Biochemist: The target is a single-stranded DNA-binding protein from Leuconostoc, or possibly one domain of it, and the binder is a nanobody. Both are numbered sequentially, without an antibody scheme.

Target: MNQVQLIGRLTRDVDLRYTQSGKAVATFTLAIDRPFRRDGDERVADFIPVVMWGKTAENITALTLKGHRIAIIGSLQSRSYVDKNDTKHYVIEVNGNEFELLENKKTTPQNETELGLTEDNLPY

Starting nanobody: QVQLQESGGGLVQAGGSLRLSCAVSGIDDDDYGNYWYRQAPGKQRELVAIIKVNGGTIYADSAKGRFTISRDNTKNTVYLQMDNLKPEDTAVYYCNASSLYDDYWGQGTQVTVSS

Here is the predicted structure of the unmutated complex.
Amino acid sequence: MNQVQLIGRLTRDVDLRYTQSGKAVATFTLAIDRPFRRDGDERVADFIPVVMWGKTAENITALTLKGHRIAIIGSLQSRSYVDKNDTKHYVIEVNGNEFELLENKKTTPQNETELGLTEDNLPY
Amino acid sequence: QVQLQESGGGLVQAGGSLRLSCAVSGIDDDDYGNYWYRQAPGKQRELVAIIKVNGGTIYADSAKGRFTISRDNTKNTVYLQMDNLKPEDTAVYYCNASSLYDDYWGQGTQVTVSS
């Protein structure tokens, strides 16, 4: 059994692209706050890369905006690539099967500015 | 009952323009993404344009710079303005409205571009 359930906020608008065969692929990152903070700790978020395919990829692109809170149901997938030095790398990403928008589609999300977190300021 | 009705297709000379309309009834337009696809004979259906819920647009490379998708929420109508048409644009054009749970398609409208 390989199942992932995530709730988080889009760090930017979904990136939609098409393969040479015409299949849609959407890529995005969810910022997921760690829920337990005591003693005045700084906010910490996990930044989880997600990929979606086909019509669902087109739909999430059309229906969501940067900062929207969304739910993802999918599975973990590993992939590998070889860098320019012939070193093989493994990365883990979420292959999303379904999504749900947890906010009003027309409103600008209030929380994106409060988080202050983006892909560009990850701690690594 | 959901209905999507395309109109505005026809025969046009190369370099000409057409405006396609898709009248949408039976759904809340705020909950759906809106799309135009096309299919030429013997080819697979391909995306032409998307209009997002915030009004942002995405175009296939073949349409970029020549086609404009728009939406009039007061009329529940989605448009595709097609300018500088080429014979390669000859196809049946389909409008689509999709949500998390629903996927609605029109019957299509023929666009024929003569050389």

Where is the site?

Structural biologist: It centres on the target's helical stretch from K55 to L63, with strand residues such as L16, Y18 and L101 and loop residues D13, L65 and K105. Every structure and outcome here is a prediction, with no binding measured. Each step is compared with the baseline, the best design so far.

Biochemist: In CDR1, D30 forms a salt bridge with target K106. Can the D30I variant out-bind the starting design?

Structural biologist: No, it is predicted to tie. Isoleucine finds no lasting contact, while binder I50 settles against target A62. The salt bridge seems dispensable, but the baseline stays.

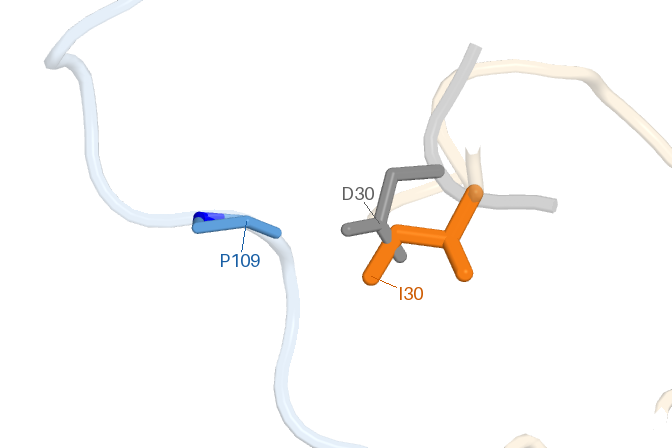
D30I near target P109, with the old binder overlaid on the new pose; the old side chain is gray, the new one orange and the target blue. Only one of the repeated predictions is pictured each time, with dashes for its possible hydrogen bonds; only those that persist from model to model count as bonds in the text.

Biochemist: Y101 in CDR3 hydrogen-bonds to target E100. Would Y101T be preferred over the baseline?

Structural biologist: No, neither is expected to bind better. Threonine has no stable hold on the target, and binder I58 picks up target L16. That hydrogen bond apparently adds little here.

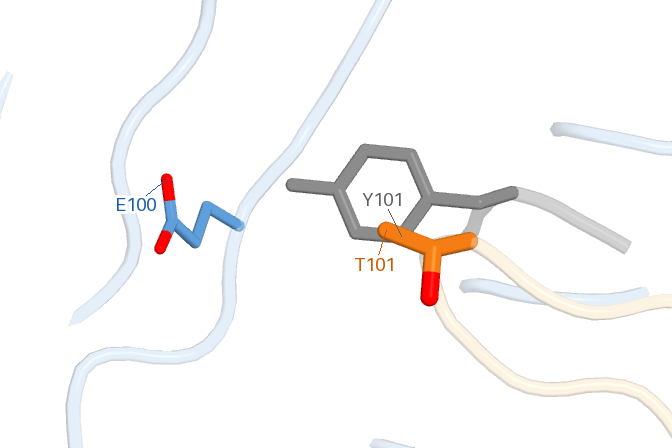
Y101T with target E100.

Biochemist: Y35 in CDR1 rests on target E58 and A62, hydrogen-bonding to N59 and the E58 backbone. I only have budget for improvements. Does Y35Q qualify?

Structural biologist: It doesn't; predicted binding is flat. Glutamine keeps the N59 bond and A62 contact but gives up E58. Binder L47 now meets that glutamate, one of several shifts that may compensate.

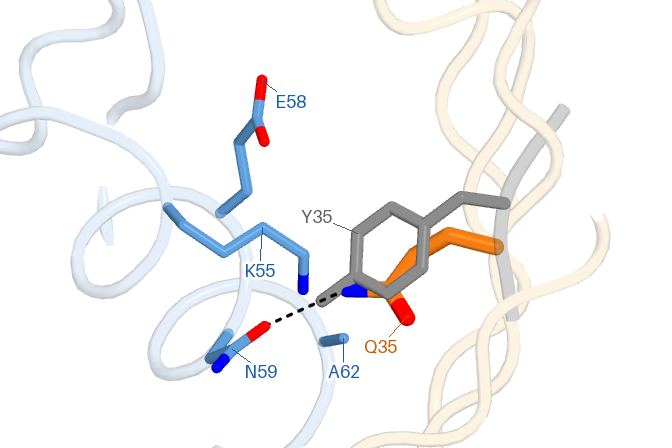
Y35Q with target K55, E58, N59 and A62.

Biochemist: I50 in CDR2 only grazes target L16, Y18, E58 and A62. I'm curious whether I50V leaves the target bound more firmly.

Structural biologist: No, far less firmly in the prediction, with no reliable pose. Such light contacts don't explain so large a cost for one methyl group.

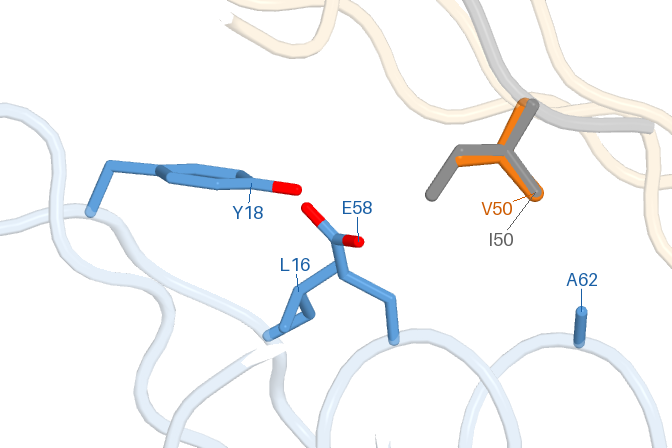
I50V with target L16, Y18, E58 and A62.

Biochemist: Take Y35W with Y101F, replacing the tyrosines at the target's helix and at its E100. Is that a stronger or weaker binder?

Structural biologist: Much weaker, as modelled, and its placement is uncertain. Tryptophan might crowd the helix, and phenylalanine lacks the bonding hydroxyl, but the two effects can't be separated.

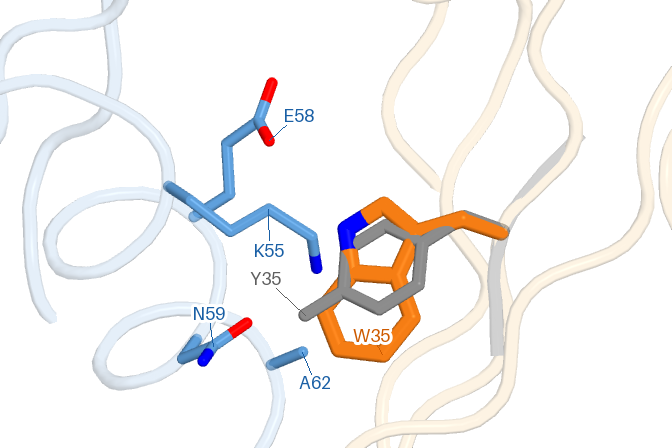
Y35W, one of the paired replacements, with target K55, E58, N59 and A62.

Biochemist: S98 in CDR3 hydrogen-bonds to target K55. How should S98R rank against the baseline?

Structural biologist: Above it in predicted binding, so R98 is carried forward. Arginine lies along target K55 and forms a salt bridge with E58, while binder D103 pairs with K55. These complementary charges probably outweigh the hydrogen bonds lost from binder Y35, Y37 and N96.

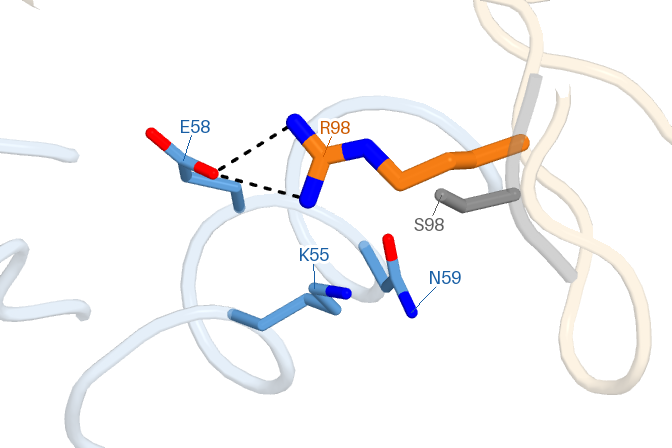
S98R with target K55, E58 and N59.

Biochemist: Y101 still bonds to target E100. Can Y101L out-bind this new baseline?

Structural biologist: No, it is predicted to fall far short, without a credible pose. Threonine lost the same bond harmlessly, so that alone is no explanation. Perhaps the loop prefers a polar group here, though threonine was tried before R98 arrived.

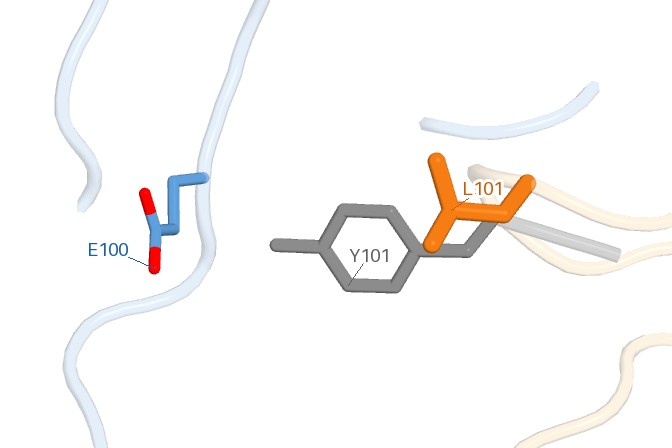
Y101L with target E100.

Biochemist: D31 in CDR1 skims target L63 and K105, while K52 in CDR2 pairs with target D13 and leans on A62. Would D31F with K52R be preferred?

Structural biologist: No, the baseline is expected to bind far better, and the variant has no dependable pose. Arginine keeps the charge but changes its shape and reach, and phenylalanine adds bulk. Either could be responsible.

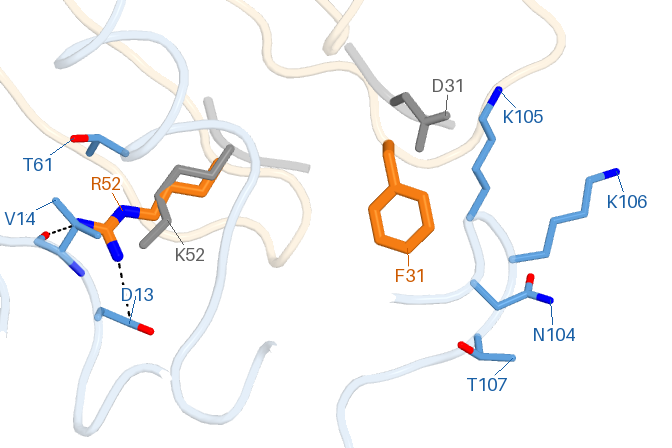
D31F and K52R with target residues including D13, T61 and K105.

Biochemist: What about D31Y alone, at that same light contact with target L63 and K105? Does it qualify for my budget?

Structural biologist: It qualifies; computed binding goes up, and Y31 joins the baseline. Tyrosine packs against target L63, L101 and K105 and hydrogen-bonds to the L63 backbone. It likely suits this patch by covering nonpolar surface while satisfying a polar backbone group.

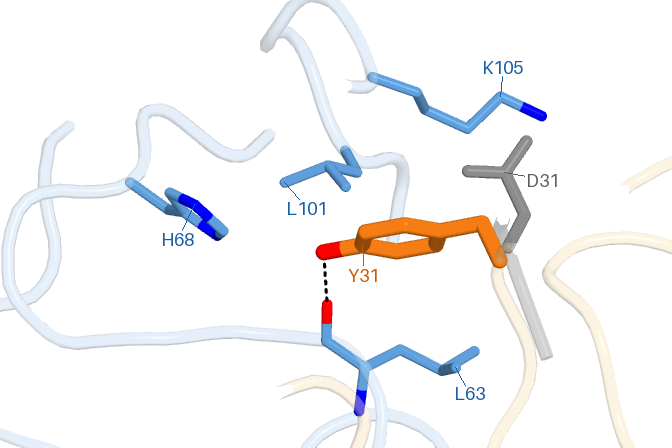
D31Y with target L63, H68, L101 and K105.

Biochemist: N54 in CDR2 sits against target L65. Does N54I hold the target more firmly?

Structural biologist: No, the predicted hold is much weaker. Isoleucine still touches L65, so the contacts don't account for it. Asparagine may support a loop turn that a branched side chain adopts poorly.

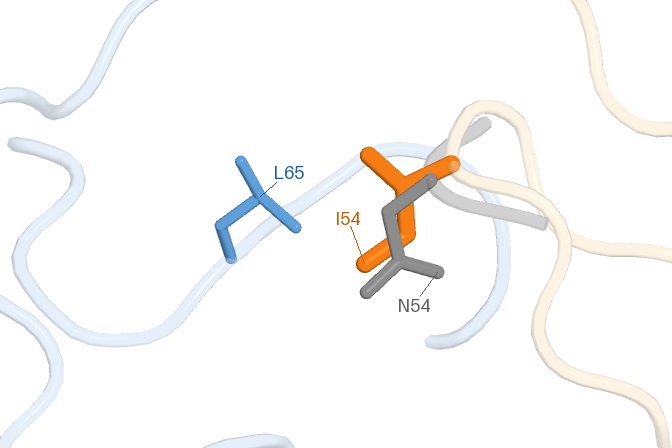
N54I with target L65.

Biochemist: Next door, V53 makes a backbone-to-backbone hydrogen bond with target A62 and packs against L63. Is V53Y stronger or weaker?

Structural biologist: Far weaker by prediction, with no trustworthy pose. Where the backbones approach this closely, there may be no room for a ring.

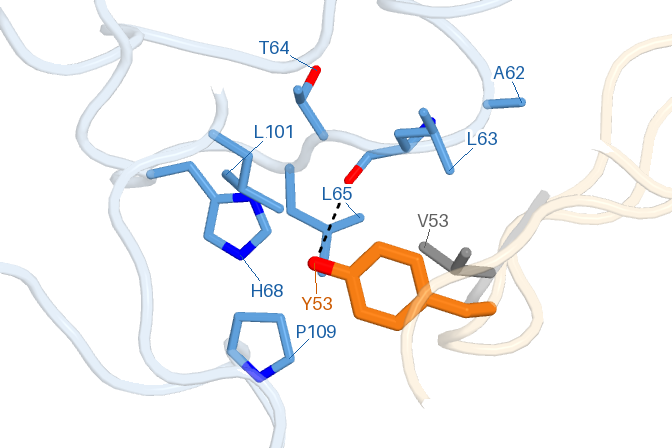
V53Y with target residues including A62, L63 and L65.

Biochemist: D103 in CDR3 has its salt bridge to target K55. Where should D103E rank?

Structural biologist: Level with the baseline in modelled binding, so aspartate stays. Glutamate keeps the bridge and adds packing against K55. The charge seems to matter more than the length.

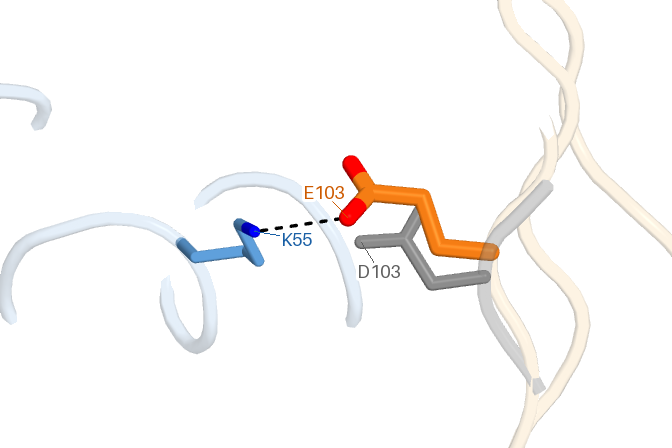
D103E with target K55.

Biochemist: G33 in CDR1 hardly reaches target A62 and L63, and R98 engages target K55 and E58. Can G33A with R98A out-bind the baseline?

Structural biologist: Yes, the prediction says it can, and both are kept. A33 packs against target A62, while A98 gives up the salt bridge and only brushes the helix. Binder Y35 regains target N59 and packs on A62, and binder Y37 meets K55, though L100 leaves target F99. The nanobody may seat more snugly, but neither alanine can be credited alone.

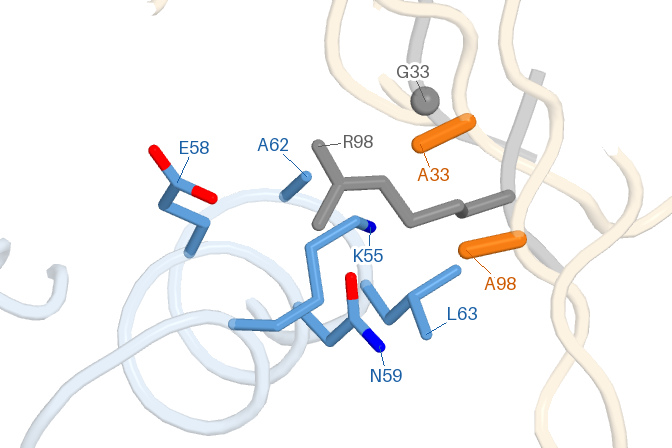
G33A and R98A with target K55, E58, N59, A62 and L63.

Biochemist: Y32 in CDR1 makes only glancing contact with target L63. Would Y32H be preferred?

Structural biologist: No, neither is predicted to bind better, and tyrosine stays. Histidine is just as marginal to L63, suggesting this side chain contributes little directly.

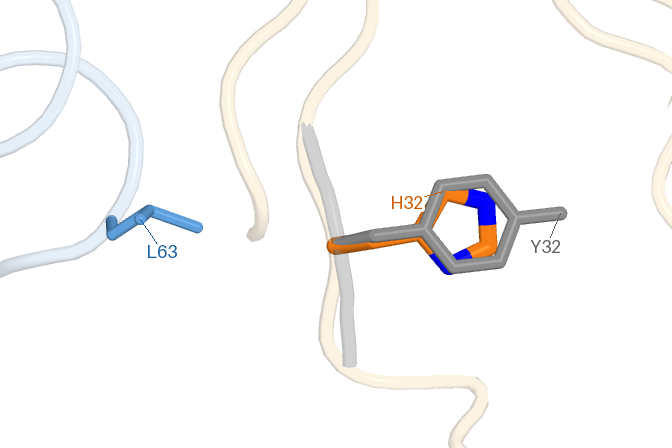
Y32H with target L63.

Biochemist: I58 in CDR2 lightly touches target L16 and T61, as A98 does target K55, N59 and L63. Does I58Q with A98W earn a place in my budget?

Structural biologist: It doesn't; expected binding drops steeply, and the pose is unresolved. Position 98 accepted flexible arginine, but a rigid indole might not fit. Glutamine could equally be at fault beside the nonpolar target L16.

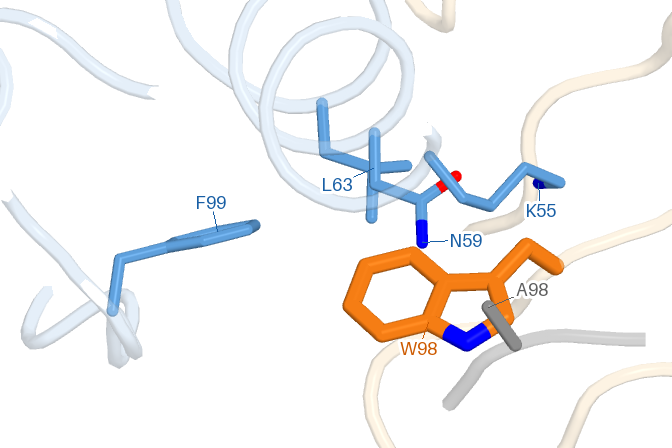
A98W, one of the paired replacements, with target K55, N59, L63 and F99.

Biochemist: I50 is just within reach of target L16, Y18 and A62, and V53 holds target A62 and L63. I wonder whether I50W with V53L binds more firmly.

Structural biologist: No, far less firmly according to the model, which cannot place it reliably. Both replacements add bulk near the helix, so crowding is plausible, though I can't assign it to either.

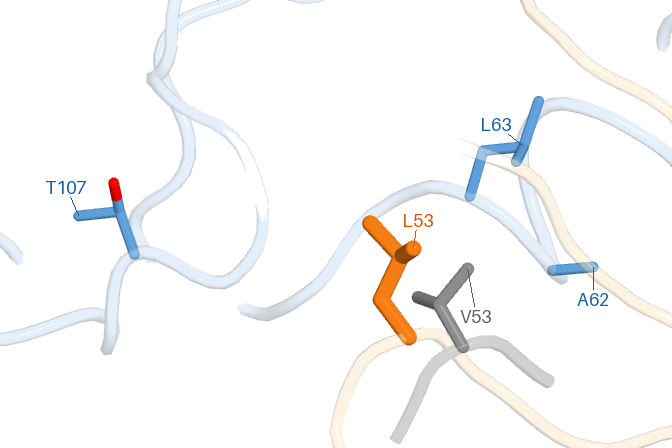
V53L, one of the paired replacements, with target A62, L63 and T107.

Biochemist: Y31 covers target L63, L101 and K105, and V53 still meets target A62 and L63. Is Y31D with V53A stronger or weaker?

Structural biologist: Much weaker, the prediction says. Aspartate forms a salt bridge with target K105, but binder D29 loses its own, and the tyrosine's packing disappears. A53 scarcely touches target A62, its backbone bond gone, and binder K52 releases target D13. Losses at both positions probably contribute.

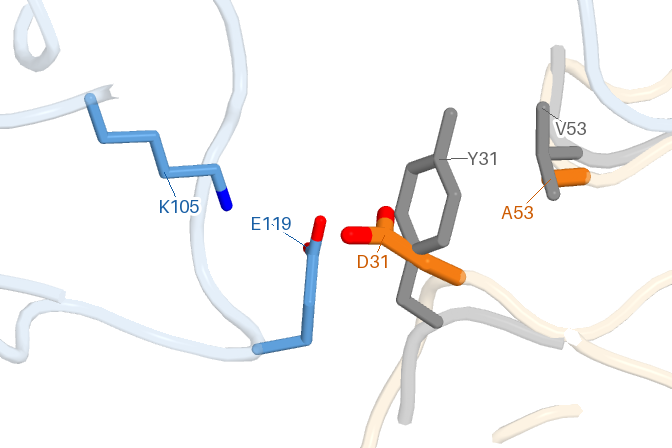
Y31D and V53A with target K105 and E119, the old binder overlaid on the new pose.

Biochemist: Which design comes out best overall?

Structural biologist: The one carrying D31Y, G33A and S98A, the last reached by way of arginine. It is predicted to bind far better than the start, with a confidently modelled interface.

Final nanobody: QVQLQESGGGLVQAGGSLRLSCAVSGIDDDYYANYWYRQAPGKQRELVAIIKVNGGTIYADSAKGRFTISRDNTKNTVYLQMDNLKPEDTAVYYCNAASLYDDYWGQGTQVTVSS

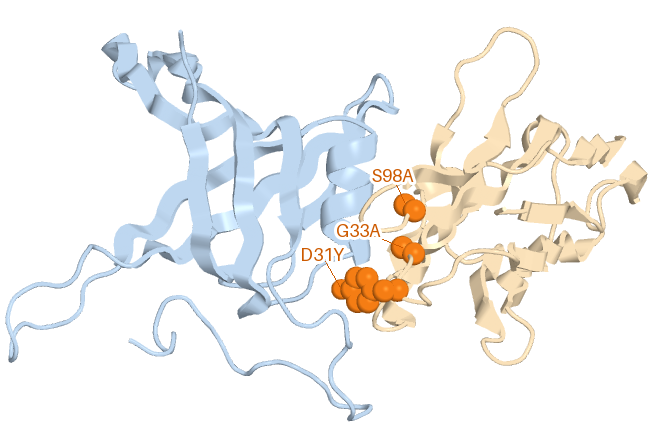
The final complex, with the target pale blue, the binder pale orange and side chains that differ from the start as orange spheres.

Biochemist: So what does this target want from a binder?

Structural biologist: The predictions favor a close fit along its helix, with packing and polar bonds together. Binder Y31 is the clearest single gain still present, covering target L63, L101 and K105 alongside binder L100. Alanines at 33 and 98 are favored as a pair. Binder Y35 and Y37 hold the helix around target E58, though glutamine can serve at 35, and compact V53 bonds to the backbone of target A62.

Around that core, the favored design matches charges: binder K52 with target D13, an acid at 103 with target K55, and binder D29 with target K105. Binder L47 meets target Y18, and binder N96 and W105 meet target K55, but those three were never varied.

The predictions also favor keeping binder I50 and N54, however modest their contacts look. They argue against valine at 50, tyrosine at 53, isoleucine at 54 and leucine at 101. Every variant introducing tryptophan fared poorly too, although each carried a second replacement.